Fitting a nanobody to an archaeal Rieske domain-containing protein

How can a binder cover nonpolar side chains while satisfying the charges beside them? This site on an archaeal Rieske domain-containing protein is largely helical, with a cluster of aspartates next to hydrophobic residues. All structures and binding outcomes here are computed, and none has been measured.

Target sequence: MEYGKIWFGEDSESEEEPKRDRTFFERVEHRKYRTPDGDTVKVKITEYEVKILYSNGAVEIISIEKLRVCPECLKEGLLPFTSSHVCPIHGIGTIPYDPDDFYAMEVAFNK

Starting nanobody: EVQLQASGGGLVQPGGSLRLSCAASGISAFYYATSWYRQAPGKQREVVATILRKGRTVYQDSVEGRFTISRDMAKNTVYLQMNSLKPEDTAVYFCNALKSRYERLEYWGQGTQVTVSS

Co-folded model of the target and the binder:
């Protein structure tokens, strides 16, 4: 196994040097969204899961293979991640999470 | 060399229709999320419509129901059908192809002017 230990909270490069063995860094991304009630949720996205931290301290984890996205929630700045095939807010069909398509939607609608 | 060739703009009266084309070369459009953007004078560039790599379409609210994004893989071309055009749709329209945040593969076409005027 060529993987080193993966850590890091943000995308920025760190001054942490791997030891003399070859290592790689897991891509970890952070997002903030709102619930329909107006609460803020924080989201940590990795290659294998999304972790959702609610304002009251509750945590939800959805594995990548079960992760789905509501495009309308994303467009509105609402939490877009769910394991449901139907968006509970908009009633539309969700799509499986694809990191490239998700990024394309973010570029198109939230920037 | 990758190129996106946008065309189909023009002058049209309110209520009219236009179809924009974005012909891709050097890439296969099926491997990219393709978007149409527009920029009106004095305004920031904004997305109008996106067709994702896996085929799902998303639209800005102001054009939903009037505009349709589609693609033809035989021609490697992405289209924007614009119906029920309004003066506020007047802008330069650009096509964009985006593959990956990490590879940062993004391509822009030149703009095509759409003018909706009575």
């Amino acid at each position: 196994m060529e993987y080193g230990k993966i850590w890091f909270g943000e995308d920025s490069e760190s001054e942490e040097e791997p030891k003399r063995d070859r290592t790689f860094f897991e891509r970890v991304e952070h997002r903030k969204y709102r619930t329909p009630d107006g609460d803020t949720v924080k989201v940590k996205i990795t290659e294998y899961e999304v972790k959702i931290l609610y304002s009251n301290g509750a945590v939800e984890i959805i594995s990548i293979e079960k992760l789905r996205v509501c495009p309308e929630c994303l467009k509105e700045g609402l939490l877009p991640f769910t394991s449901s095939h139907v968006c509970p807010i908009h009633g539309i069909g969700t799509i499986p999470y694809d990191p490239d398509d998700f990024y394309a939607m973010e570029v198109a609608f939230n920037k | 060399e990758v190129q996106l060739q946008a065309s189909g703009g023009g002058l049209v009266q309110p209520g009219g229709s236009l179809r924009l084309s974005c012909a891709a070369s050097g890439i296969s459009a099926f491997y990219y999320a393709t978007s149409w953007y527009r920029q009106a004078p004095g305004k920031q560039r904004e997305v109008v419509a996106t067709i994702l790599r896996k085929g799902r379409t998303v639209y800005q609210d102001s054009v939903e129901g009037r505009f349709t994004i589609s693609r033809d893989m035989a021609k490697n071309t992405v289209y924007l059908q614009m119906n029920s055009l309004k003066p506020e749709d007047t802008a330069v329209y650009f096509c964009n192809a985006l593959k990956s945040r990490y590879e940062r593969l993004e391509y822009w076409g030149q703009g095509t002017q759409v003018t909706v005027s009575s």

Numbering is sequential along each chain, and residues are the binder's unless assigned to the target. Each design modifies the best one so far, called the working design.

1. What does L52F/K54H do in CDR2, where Leu52 rests against target Asp101 and Met105, and Lys54 forms a salt bridge with target Asp98? Predicted affinity falls. No reliable pose emerges, so crowding at position 52 and loss of charge at 54 are only possible explanations.

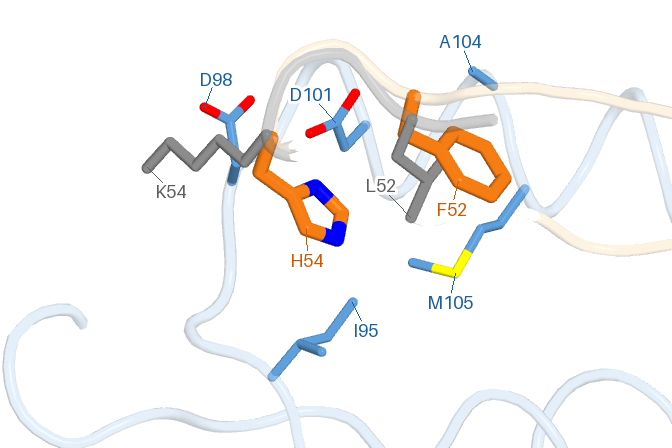
L52F/K54H near target Asp98, Asp101 and Met105, with old side chains gray, new ones orange and target residues blue. Here and below, any dashes link polar atoms that lie close in one sampled model; the text goes by what most predictions agree on, which may be fewer bonds.

2. How does L52Y fare alone, replacing the same leucine against target Asp101 and Met105? It is predicted to destabilize the complex greatly. The pose is again uncertain, but this spot may not accommodate an aromatic ring.

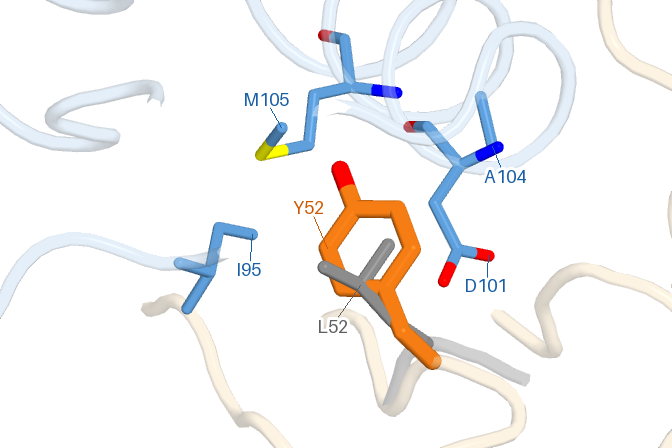
L52Y laid onto the earlier pose, beside target Asp101, Ala104 and Met105.

3. What about V58I, at a CDR2 valine touching target Phe109? Predicted affinity rises, and this becomes the working design. In a shifted pose, Ile58 reaches target Met105, Ala108 and Phe109. Its extra carbon probably fills out this hydrophobic patch, outweighing a lost backbone hydrogen bond from Tyr59 to target Lys75.

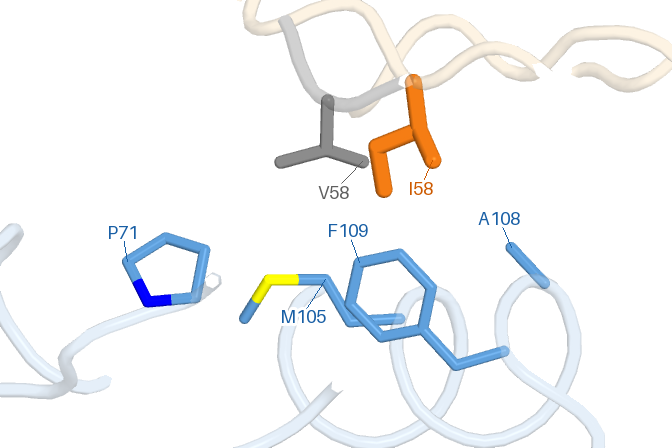
V58I beside target Met105, Ala108 and Phe109.

4. What follows from K54A/R101S, when Lys54 pairs with target Asp98, and Arg101 in CDR3 lies by target Tyr103 and Arg31? Predicted binding is improved, and both substitutions are kept. Ala54 meets target Ile95 and retains the backbone hydrogen bond to target Asp101, while Ser101 still touches target Tyr103. Relief of repulsion between the arginines may help, though neither substitution is tested alone.

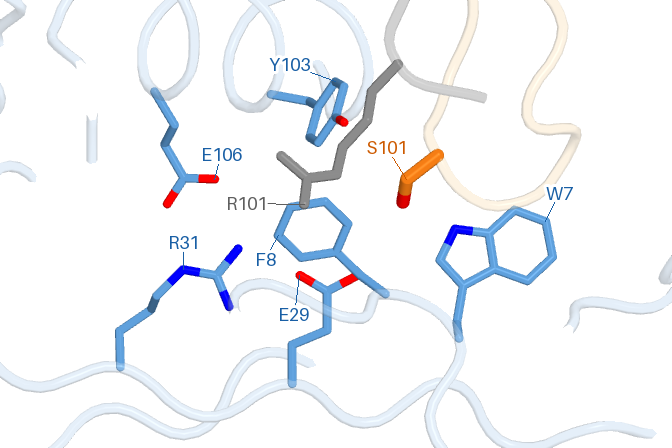
R101S near target Glu29, Arg31 and Tyr103.

5. How does I58Y fare where isoleucine contacts target Met105, Ala108 and Phe109? Predicted affinity falls sharply. Tyr58 trades target Ala108 for target Pro71 as the binder moves, suggesting that its large, polar-tipped ring fits the patch poorly.

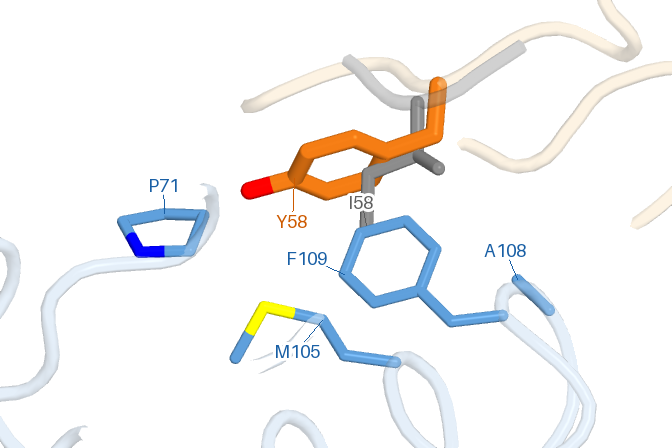
I58Y among target Pro71, Met105, Ala108 and Phe109.

6. What does R56Y/S100V do, given that Arg56 in CDR2 contacts target Pro71, Ile95 and the Gly93 backbone, while Ser100 in CDR3 grazes target Asp100? Predicted binding is essentially unchanged, and the working design stands. Tyr56 keeps only target Pro71, while Val100 gains target Tyr103 and a backbone hydrogen bond to target Asp100. Gains and losses may cancel.

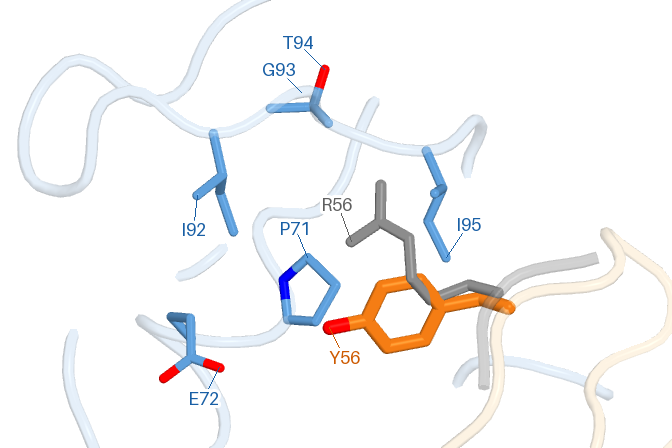
R56Y near target Pro71, Gly93 and Ile95.

7. What happens with A33V/K99R, where Ala33 in CDR1 brushes target Asp101 and Ala104, and Lys99 in CDR3 scarcely reaches target Asp100? The pair is predicted to destabilize the complex strongly. Val33 settles against target Asp100, Asp101 and Ala104, and Arg99 stays peripheral. The pose shifts and Arg53, Ile58 and Ser101 each lose contact, a possible cause that cannot be assigned to either substitution.

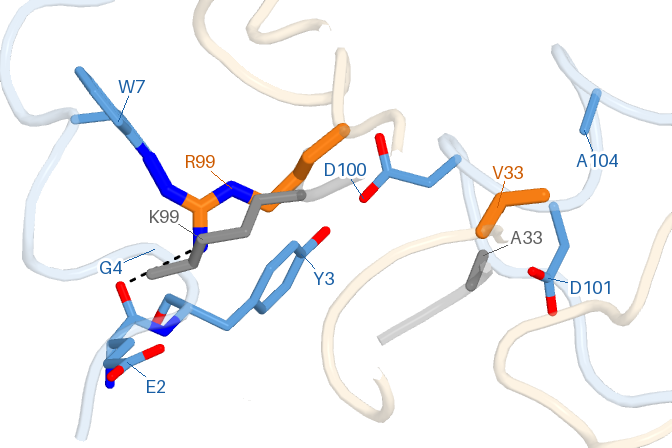
A33V/K99R with target Asp100, Asp101 and Ala104.

8. What comes of A29I/R53K, when Ala29 in CDR1 has no steady partner and Arg53 in CDR2 forms salt bridges with target Asp98 and Asp100? Predicted binding is reduced. Ile29 finds no partner either, and Lys53 preserves both bridges, so the contacts leave this result unexplained.

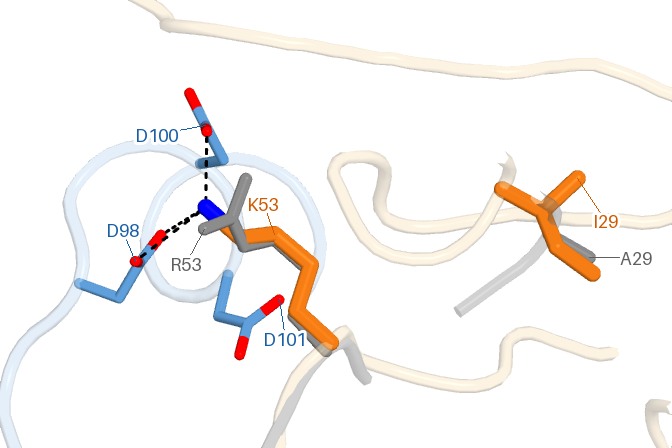
A29I/R53K with target Asp98, Asp100 and Asp101.

9. How does CDR3 respond to S101R/Y102K/R104F, with Ser101 on target Tyr103, Tyr102 on target Trp7, and Arg104 lacking steady contact? Predicted affinity falls steeply. Arg101 again approaches target Arg31, Lys102 only skims target Arg27, and Phe104 grazes target Tyr103. Charge repulsion and lost aromatic packing may both contribute.

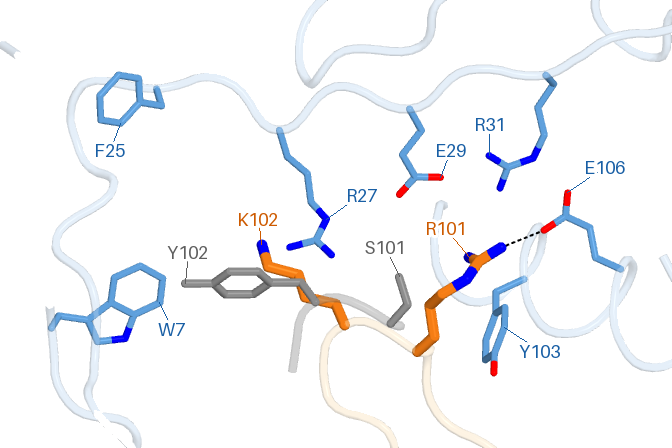
S101R/Y102K near target Trp7, Arg27, Arg31 and Tyr103.

10. What about R53F/A54V/R104L, where Arg53 pairs with target Asp98 and Asp100, Ala54 touches target Ile95, and Arg104 is unengaged? Predicted binding stays about level, and nothing is kept. Phe53 exchanges the salt bridges for contact with target Arg20, Val54 keeps alanine's partners, and Leu104 reaches target Tyr103. New packing may compensate for lost charge pairing.

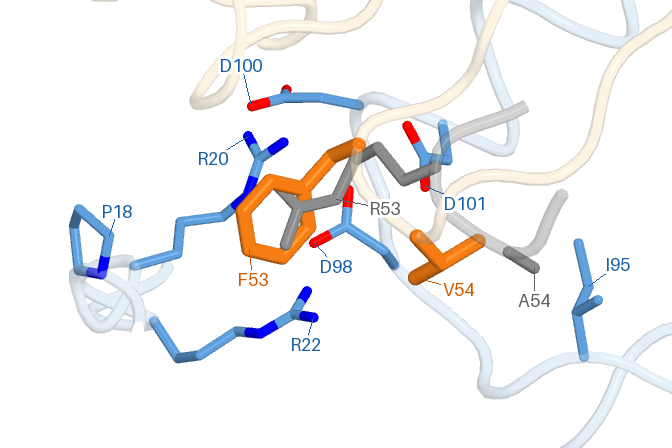
R53F/A54V near target Arg20, Ile95 and Asp98.

11. What does R56S/S100T do, with Arg56 spanning target Pro71, Gly93 and Ile95, and Ser100 just reaching target Asp100? Predicted binding is greatly reduced. Ser56 barely reaches target Ile95, while Thr100 makes the contacts valine makes in design 6. That comparison points to lost bulk at position 56 as a likely cost.

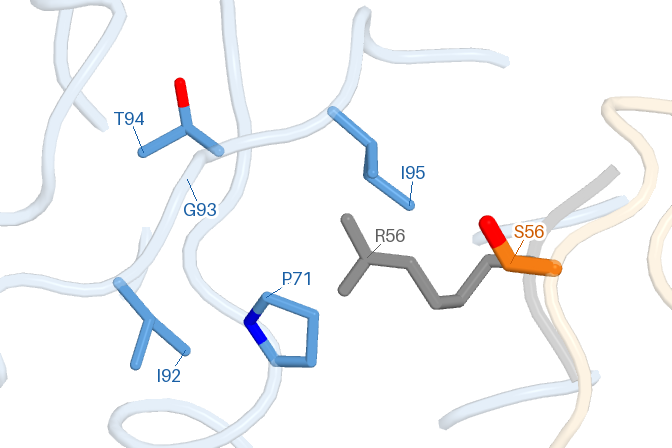
R56S beside target Pro71, Gly93 and Ile95.

12. And S100V alone, at the serine that grazes target Asp100? Predicted affinity falls. Val100 gains a backbone hydrogen bond to target Asp100 and touches target Tyr103, which Ser101 releases, perhaps an unfavorable exchange here. Comparison with design 6 suggests that Tyr56 offsets this cost there.

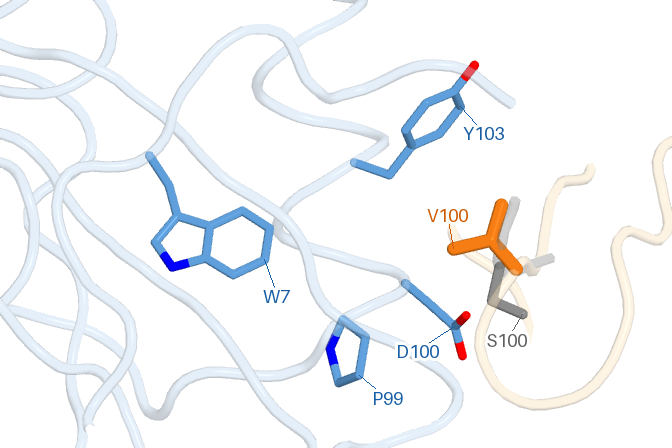
S100V near target Pro99, Asp100 and Tyr103.

13. What results from L52V/S101N, with Leu52 against target Asp101 and Met105, and Ser101 against target Tyr103? A large destabilization of the complex is predicted. There is no dependable pose to interpret, although the result fits designs 1 and 2 in suggesting a preference for leucine's shape.

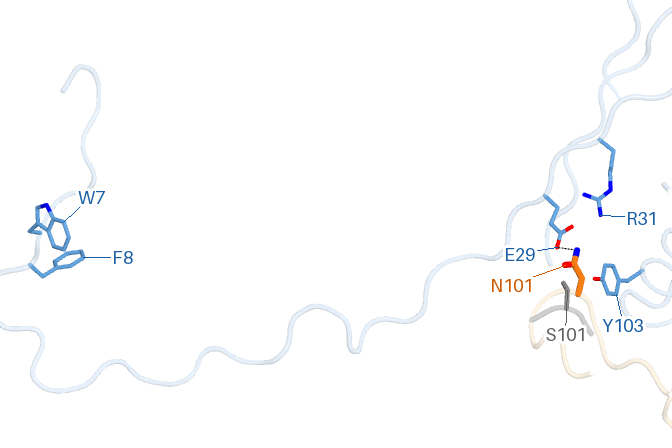
S101N near target Trp7, Arg31 and Tyr103.

14. How does L98G fare, at a CDR3 leucine lying against target Tyr103? Predicted binding is reduced. Gly98 only brushes target Asp100, and Ser101 also loses target Tyr103. Removing the side chain probably sacrifices packing and loosens the loop.

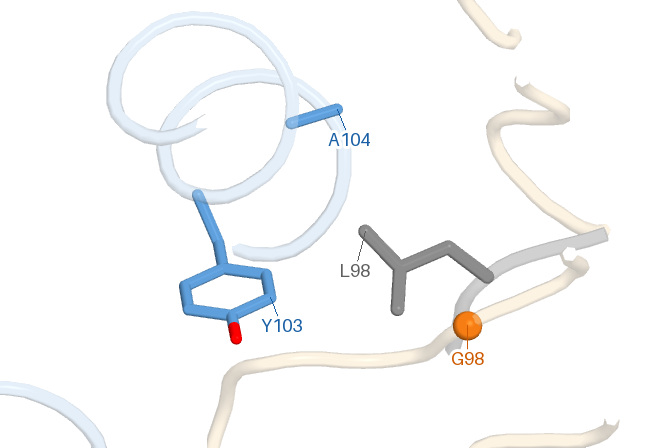
L98G beside target Tyr103 and Ala104.

15. What happens with A33V/R53K/R56Y, where Ala33 skims target Asp101 and Ala104, Arg53 pairs with target Asp98 and Asp100, and Arg56 spans target Pro71, Gly93 and Ile95? Predicted affinity rises, and all three enter the working design. Val33 contacts target Asp100, Asp101 and Ala104, Lys53 retains the salt bridges, and Tyr56 covers target Pro71 and Ile95. Unlike in design 7, contacts elsewhere survive. Each substitution has appeared in a design without a gain, so the benefit probably depends on context.

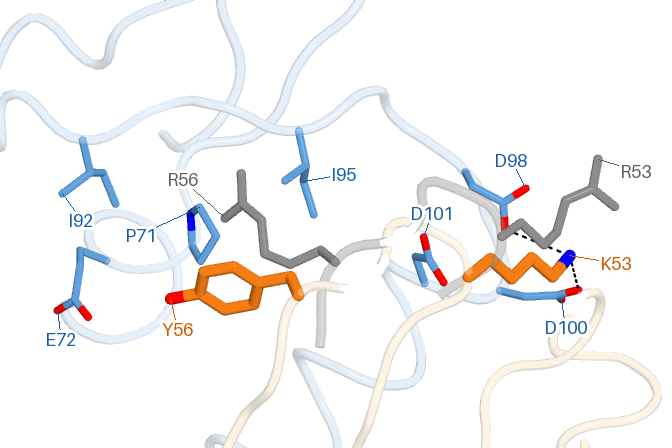
R53K/R56Y with target Pro71, Ile95, Asp98 and Asp100.

16. What does E103R/E106D do in CDR3, where Glu103 grazes target Asp11 and Glu106 has no steady partner? Predicted binding is about the same, and neither is kept. Neither new residue holds a contact, suggesting that these positions contribute little.

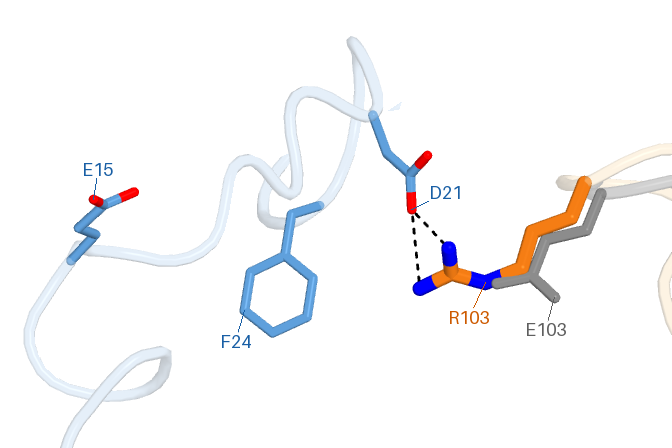
E103R with target Glu15, Asp21 and Phe24.

17. How does S100V fare in this working design, where Ser100 still brushes target Asp100? Predicted affinity hardly moves, so serine stays. Val100 engages target Asp100 and Tyr103, but Ser101 loses target Tyr103 and its hydrogen bond to the target Pro99 backbone. The neighbors appear to trade contacts.

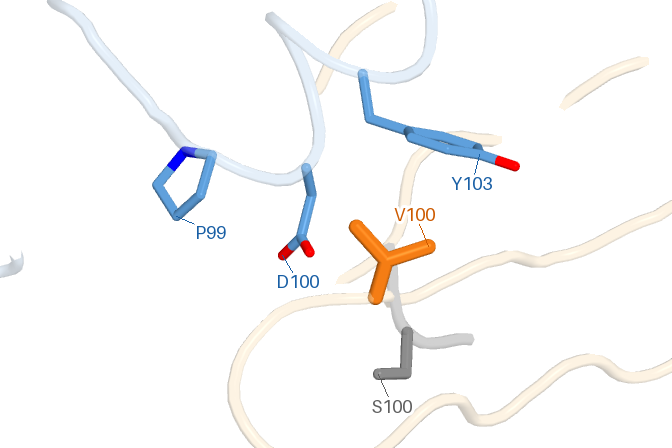
S100V beside target Pro99, Asp100 and Tyr103.

The best overall is design 15, carrying A33V/R53K/K54A/R56Y/V58I/R101S, with a confidently modelled interface and predicted binding far better than at the start.

Final sequence: EVQLQASGGGLVQPGGSLRLSCAASGISAFYYVTSWYRQAPGKQREVVATILKAGYTIYQDSVEGRFTISRDMAKNTVYLQMNSLKPEDTAVYFCNALKSSYERLEYWGQGTQVTVSS

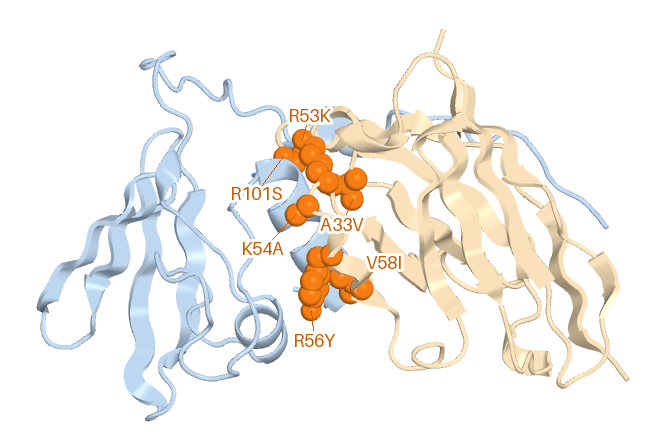
The final complex, with the target pale blue, the binder pale orange and side chains that differ from the start as orange spheres.

What does this target want from a binder? The predictions favor closely fitted packing from CDR2: leucine at 52 against target Met105, isoleucine at 58 against target Met105, Ala108 and Phe109, and a large residue such as tyrosine at 56 over target Pro71 and Ile95. In the best combination, Lys53 pairs with target Asp98 and Asp100, Ala54 bonds through backbone to target Asp101, Val33 packs against the same helix, and framework Asp61 pairs with target Lys75. In CDR3, the predictions favor Leu98 and a small, polar Ser101 against target Tyr103, with Tyr102 retained.

They disfavor aromatic rings at 52, tyrosine at 58 and glycine at 98, and valine at 100 brings no gain alone. Less directly, the combined substitutions argue against shortening 52 or 56 and against placing positive charge near target Arg27 and Arg31.